User: An aspartate sits in a loop right beside an isoleucine, at the site where a nanobody meets a DUF2551 domain-containing protein from Archaea. Here are the two chains, each numbered sequentially rather than by an antibody scheme.

Target: MEPLRLRIKRRLEVYLELDIDGIRKFVINILLELKKVTVDMLYREINKKFKVSYSAVASTLGYIHSKLGILHAFKESYKTPTVYSLKEEYVDLIKSALVNKKPISIS

Starting nanobody: EVQLVESGGGLVQPGGSLRLSCAASGGDSSLNYVGWFRQAPGKEREFVAAIKVSKGLTAYADSVKGRFTISADNSKNTAYLQMNSLKPEDTAVYYCAKFSELNYVDWGQGTLVTVSS

Predicted complex (target, then binder):
């Protein structure tokens, strides 16, 4: 596996290992389903099942983009919202991470 | 801005015990989600344990389950990792992390644990 791809795999694993409430997995599934999202779109989708603030959703997209490194971000102008999409080269990695059982035990 | 300070690391013999502390201060220092990670020399950082304090929900890596216990004391803004039955394989720098349900991770600077005869 390429060094960058291995680093991204490890970051995604950490992100999902901290998913005590299931909400992080839910977010990643939304990104897989919608292909392209804005903060507004993700906020609406998350709030169908979880109650989160708009600012928390904006922070989450920024984190997934800059820290996990699995999103493209595109902004047509400073007046338009940023559009995020999954990097196609990592979609298989992301799907695999969602299916794998974690070594974490809940007690 | 929150600051996390780990303490309690040291040298211990195999089979021994240590209790690590993670004290939060500044900014939003309340602890609701806390995790512990470790990084051995030449290896990637790995997950050890996490707790959602308000619900008492815990999660452990398989390699430490039954030996390590995570807990927190919100009156002191401090989380703990009780490490029992220590093995040489547990030798690492241990990091605490404060996180939220969605993202946001603040890392501590780490405390060294060495398990050696």
């Amino acid at each position: 596996m390429e060094p960058l791809r291995l680093r991204i795999k490890r970051r995604l694993e950490v992100y999902l290992e901290l998913d005590i409430d299931g909400i992080r997995k839910f977010v990643i599934n939304i990104l897989l389903e919608l292909k392209k999202v804005t903060v507004d779109m993700l906020y609406r989708e998350i709030n169908k099942k979880f109650k989160v603030s708009y600012s928390a959703v904006a922070s989450t997209l920024g984190y997934i983009h800059s820290k996990l490194g699995i999103l493209h971000a595109f902004k047509e102008s400073y007046k338009t919202p940023t559009v995020y999409s999954l990097k196609e080269e990592y979609v298989d990695l992301i799907k695999s991470a969602l299916v794998n059982k974690k070594p974490i035990s809940i007690s | 801005e929150v600051q996390l300070v780990e303490s309690g690391g040291g040298l211990v013999q195999p089979g021994g015990s240590l209790r690590l502390s993670c004290a939060a201060s500044g900014g939003d220092s309340s602890l609701n989600y806390v995790g512990w990670f470790r990084q051995a020399p030449g290896k990637e950082r790995e997950f050890v344990a996490a707790i959602k304090v308000s619900k008492g929900l815990t999660a452990y890596a398989d390699s430490v389950k039954g030996r390590f216990t995570i807990s927190a004391d919100n009156s002191k803004n401090t989380a703990y990792l009780q490490m029992n039955s220590l093995k040489p394989e547990d030798t690492a720098v241990y990091y605490c992390a404060k996180f939220s349900e969605l993202n946001y991770v603040d890392w501590g600077q780490g405390t060294l644990v060495t398990v050696s005869s």

How do they fit together?

Advisor: That aspartate is target D21, which meets nanobody Y33 and K52. The nanobody's CDR3 reaches toward target I23, R24, T60 and Y63, its framework covers target V14 and L18, and CDR2 runs along the target's tail. All structures and binding effects here are computed, not measured.

User: What does L102G do to the nanobody?

Advisor: L102, in CDR3, rests against target I23, V52, A56 and T60, and its backbone hydrogen-bonds to target Y15. The replacement is predicted to weaken binding. No reliable pose emerges, probably because glycine leaves that largely nonpolar pocket empty.

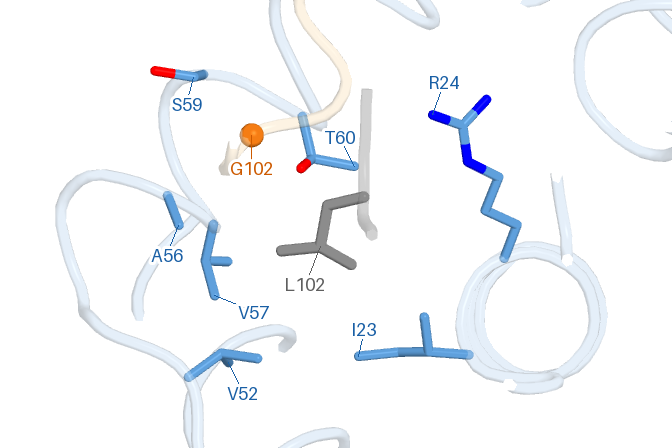
L102G near target I23, V52, A56 and T60, with the old side chain gray, the new residue orange and the target blue. These views use one predicted model apiece and draw its polar contacts as dashes; a bond that most other predictions lack is treated as absent in the text.

User: And T58Y+S100I?

Advisor: T58, in CDR2, hydrogen-bonds to target S107, and the backbone of CDR3's S100 bonds to target R24. This design is a poorer predicted binder, and its placement is uncertain. Either bulkier side chain might disturb those bonds.

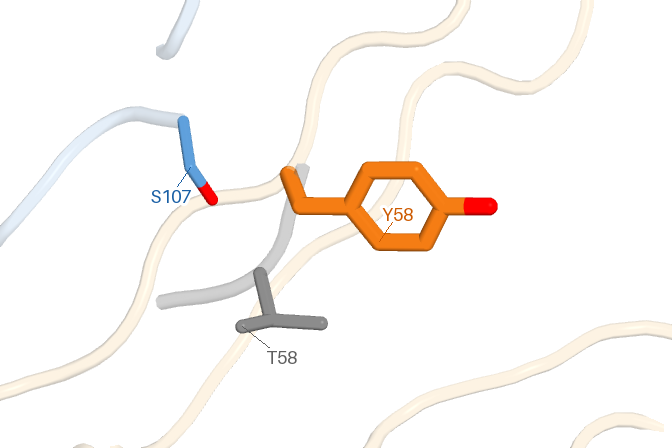
T58Y beside target S107.

User: How does A59Y+V105I fare?

Advisor: A59, in CDR2, only grazes target I104 and S105, as CDR3's V105 does target L18 and Y63. Predicted binding is essentially unchanged. Y59 gains contact with target I20 and I106, but nanobody K52 loses its salt bridge to target D21, and I105 finds no lasting partner. Gains and losses may cancel, and the starting nanobody remains the reference.

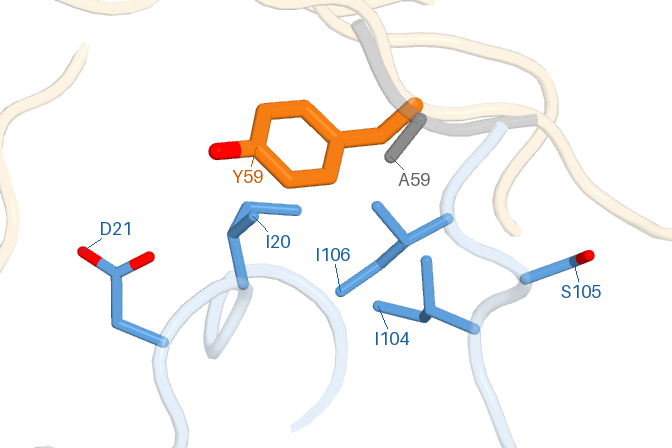
A59Y among target I20, D21, I104 and I106.

User: What about Y33T?

Advisor: Y33, in CDR1, lies against target D21 and hydrogen-bonds to it. The predicted effect is negative, with no dependable pose. Threonine may offer too little nonpolar surface to cover this loop, which also presents target I20.

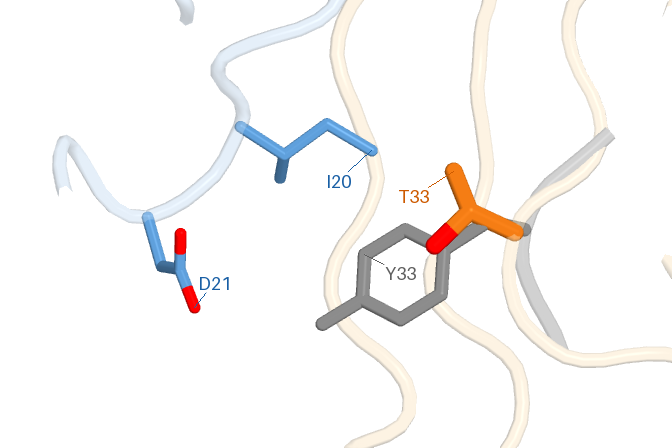
Y33T near target I20 and D21.

User: What happens with L57F+L102W?

Advisor: L57, in CDR2, touches target I20 and I106, while L102 occupies the pocket by target I23 and T60. The pair is predicted to weaken binding, and the docking becomes uncertain. Tryptophan may overfill the pocket, though phenylalanine could also contribute.

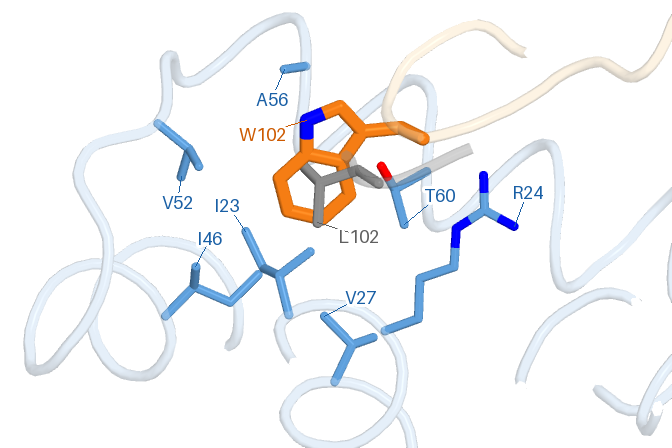
L102W among target I23, V52, A56 and T60.

User: And I51L+E101Q?

Advisor: I51, in CDR2, brushes target I20. E101, in CDR3, leans on target I23 and bonds through its backbone to target R24. This is a better predicted binder and becomes the best design so far. Q101 keeps those contacts and adds a hydrogen bond to target D21, while L51 remains peripheral. A neutral amide plausibly suits an acidic neighbor better than glutamate does, although neither replacement is tested alone.

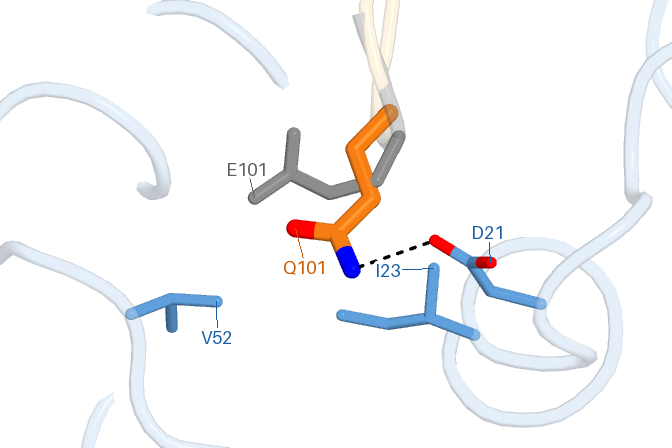
E101Q beside target D21, I23 and V52.

User: From there, what does Y104L+V105A do?

Advisor: In this design, CDR3's Y104 contacts target Y63, and V105 contacts target L18. The predicted effect is negative. L104 still reaches target Y63, but A105 has no consistent contact, and nanobody N103 and T58 each lose an interaction. Alanine may be too short to cover target L18, though the two effects cannot be separated.

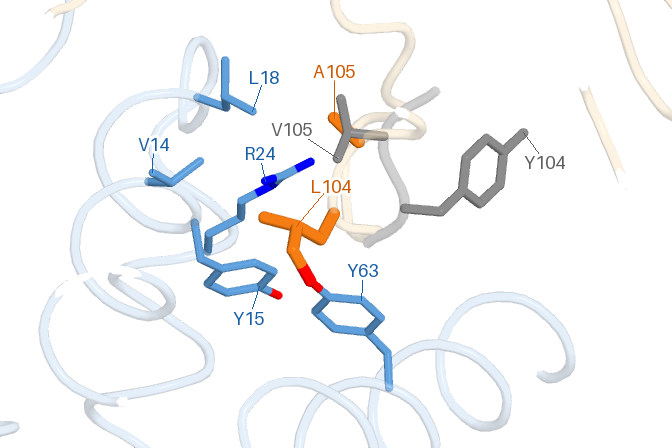
Y104L and V105A near target V14, Y15, L18 and Y63.

User: What about L31F?

Advisor: L31, in CDR1, makes no sustained contact with the target. Predicted binding stays about level, so the replacement is not kept. F31 also lacks a partner, which probably explains why the ring adds nothing.

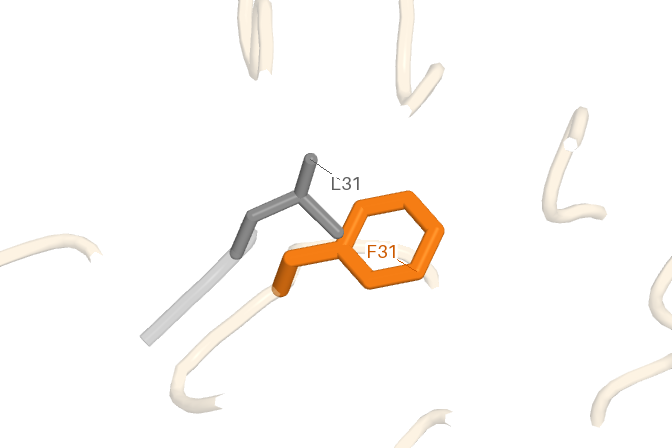
L31F, with no target residue close enough to be drawn.

User: How does L102K fare?

Advisor: L102 sits among target I23, V52, A56 and T60. Lysine is predicted to weaken binding greatly, and no trustworthy pose results. Burying a charge among mostly nonpolar residues, near the positive target R24, is likely costly.

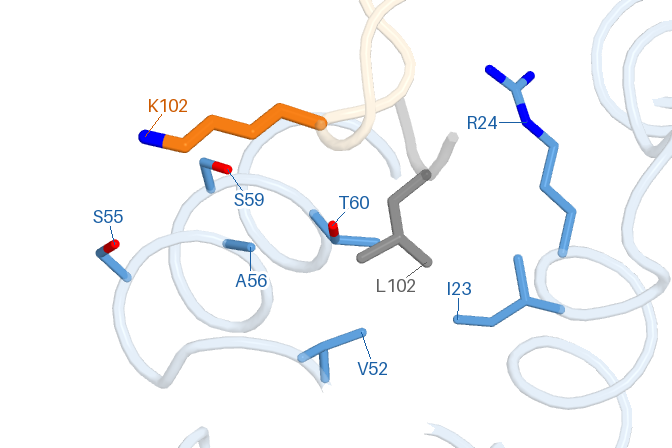
L102K near target I23, R24, V52 and T60.

User: And K52S+F99Y?

Advisor: K52, in CDR2, touches target I20 and forms a salt bridge with target D21. F99, in CDR3, rests on target L18. The predicted effect is neutral, and neither replacement is kept. S52 retains target I20 but loses the bridge, while Y99 adds a hydrogen bond to the backbone of target L18. One may offset the other.

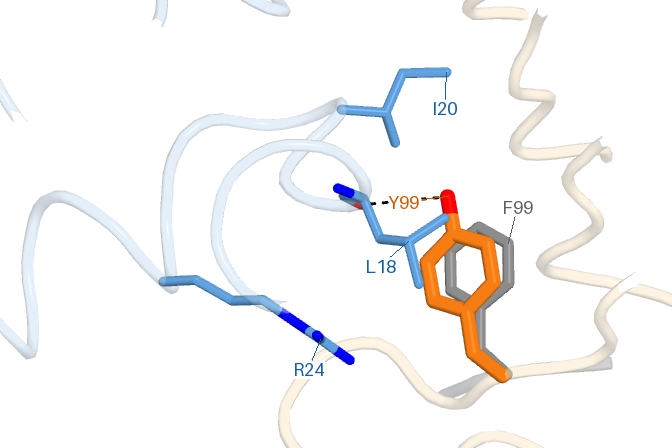
F99Y beside target L18, I20 and R24.

User: What does Q101E+N103T do?

Advisor: Q101 hydrogen-bonds to target D21, and N103, also in CDR3, contacts target Y63 and bonds through its backbone to target R24. The design is a poorer predicted binder. T103 keeps those contacts and touches target T60, whereas E101 trades its bond to target D21 for a nearby like charge. Repulsion is a plausible cause, though threonine may share responsibility.

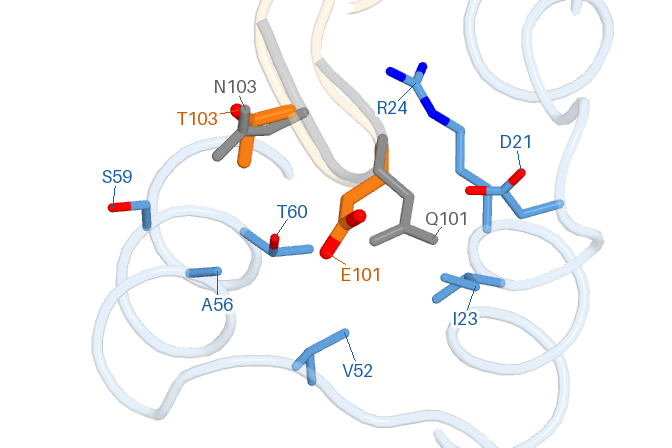
N103T and Q101E near target D21, R24, S59 and T60.

User: What about V105L?

Advisor: V105 lies against target L18. The replacement is predicted to strengthen binding and joins I51L+E101Q in the best design so far. L105 has the same partner, so the contacts alone do not explain the gain. Leucine's longer reach may give a closer fit.

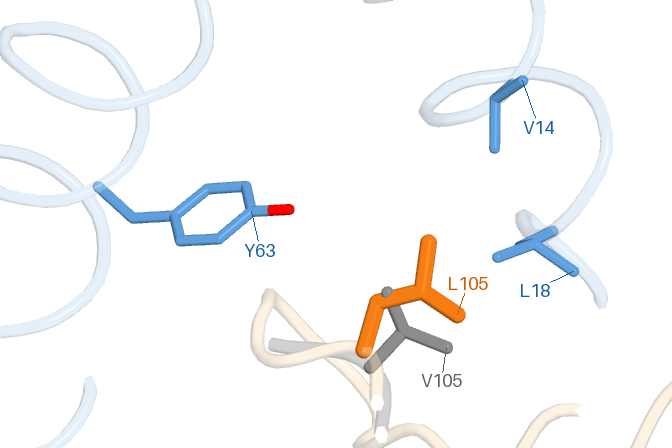
V105L near target V14, L18 and Y63.

User: And T58I+Q101E on that background?

Advisor: T58 hydrogen-bonds to target S107, and Q101 to target D21. The predicted effect is strongly negative. I58 merely skims the target's tail, and E101 keeps target I23 and R24 but loses D21. Removing both polar links probably matters, though their shares are unknown.

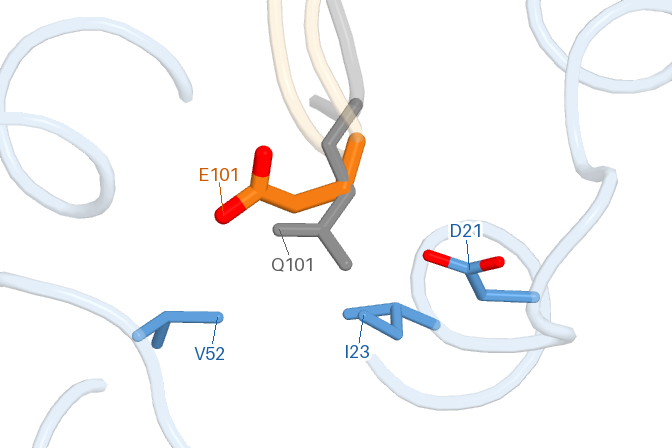
Q101E beside target D21, I23 and V52.

User: How does Y33I+Y104L fare?

Advisor: Y33 hydrogen-bonds to target D21, while Y104 now only brushes target R24, S59 and Y63. This is a much better predicted binder and becomes the best design so far.

The pose shifts. I33 settles against target I20, and L104 nestles against target V14 and Y15, its backbone bonding to target Y63. In the nanobody's framework, R45 gains salt bridges to target E13 and E17, while E44 loses its bridge to target R10. Better nonpolar fit and new charge pairing may together explain the gain. Y104L also appears in the poorer predicted binder with V105A, so its value may depend on its neighbors.

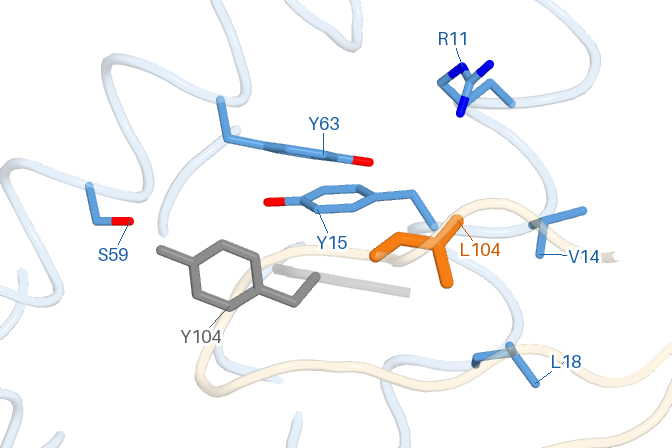
Y104L among target V14, Y15, L18 and Y63.

User: From that design, what does A97N+L102E do?

Advisor: A97, at the base of CDR3, lightly touches target V14 and L18, and L102 now contacts target I23 and T60. The pair is predicted to weaken binding sharply, leaving the pose unresolved. Both put polar groups against largely nonpolar surfaces, and glutamate may be hard to bury, much like lysine.

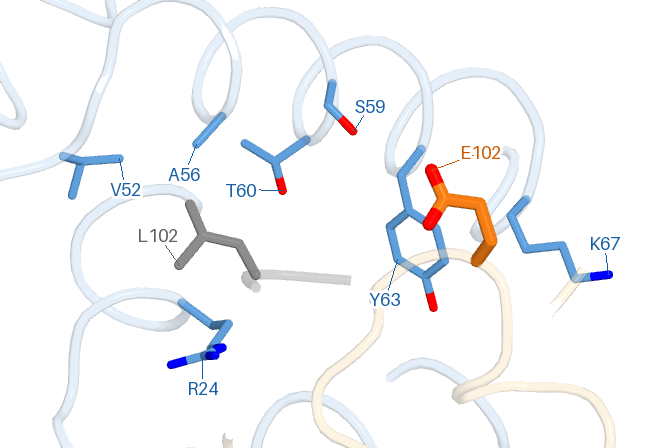
L102E near target R24, V52, A56 and T60.

User: What about A59W?

Advisor: A59 now sits against target I104. The design is a far poorer predicted binder, with no clear placement. Tyrosine is tolerated here in the earlier A59Y+V105I design, so tryptophan's greater bulk, or less room after the shift, may be responsible.

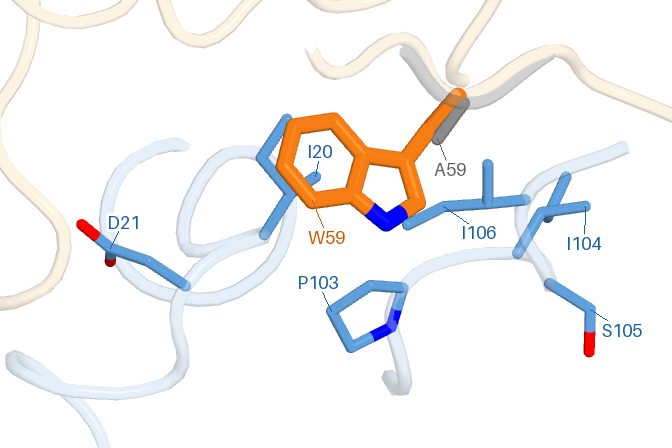
A59W near target I20, I104, S105 and I106.

User: And A97F+F99Q?

Advisor: A97 grazes target V14 and L18, while F99 now lies against target Y15, L18 and R24. The predicted effect is large and negative, and the arrangement is uncertain. F97 may crowd the helix, and Q99 gives up a well-surrounded aromatic ring. Either could account for the loss.

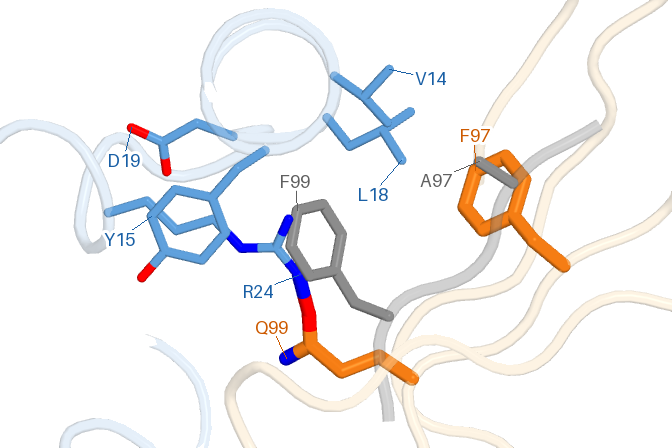
F99Q and A97F near target V14, Y15, L18 and R24.

User: Which design is best overall?

Advisor: It carries Y33I+I51L+E101Q+Y104L+V105L. It is a much better predicted binder than the starting nanobody, and its interface is modelled with confidence.

Final nanobody: EVQLVESGGGLVQPGGSLRLSCAASGGDSSLNIVGWFRQAPGKEREFVAALKVSKGLTAYADSVKGRFTISADNSKNTAYLQMNSLKPEDTAVYYCAKFSQLNLLDWGQGTLVTVSS

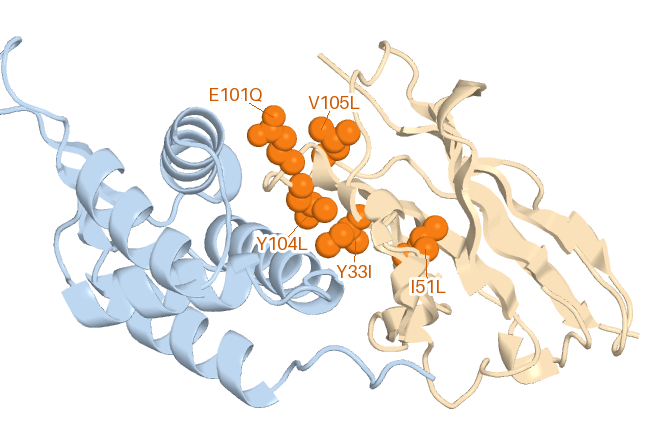
The whole final complex, with the target pale blue, the nanobody pale orange and the side chains that differ from the start as orange spheres.

User: What does this target want from a binder?

Advisor: The predictions favor nonpolar coverage ringed by complementary polar groups. Nanobody L102 meets target I23 and T60, and every alternative tried there is in a poorer predicted binder. Nanobody F99 and L104, with framework F37, F47 and W107, cover the helix bearing target V14, Y15 and L18. Nanobody I33 and L57 cover target I20. Leucine is favored over valine at nanobody position 105, and an aromatic ring appears to suit position 99.

Around that core, nanobody N103 hydrogen-bonds to target S59 and T60. Salt bridges join nanobody R45 to target E13 and E17, nanobody D106 to target R11 and K67, and nanobody K52 to target D21, although this last bridge is lost in designs with unchanged predicted binding. Neutral glutamine appears preferable at nanobody position 101.

On the nanobody, the predictions argue against glycine or a charge at 102, threonine at 33 and tryptophan at 59. With less certainty, because these replacements come in pairs, they also disfavor glutamate at 101, tryptophan at 102, alanine at 105, and larger side chains in place of T58 or A97.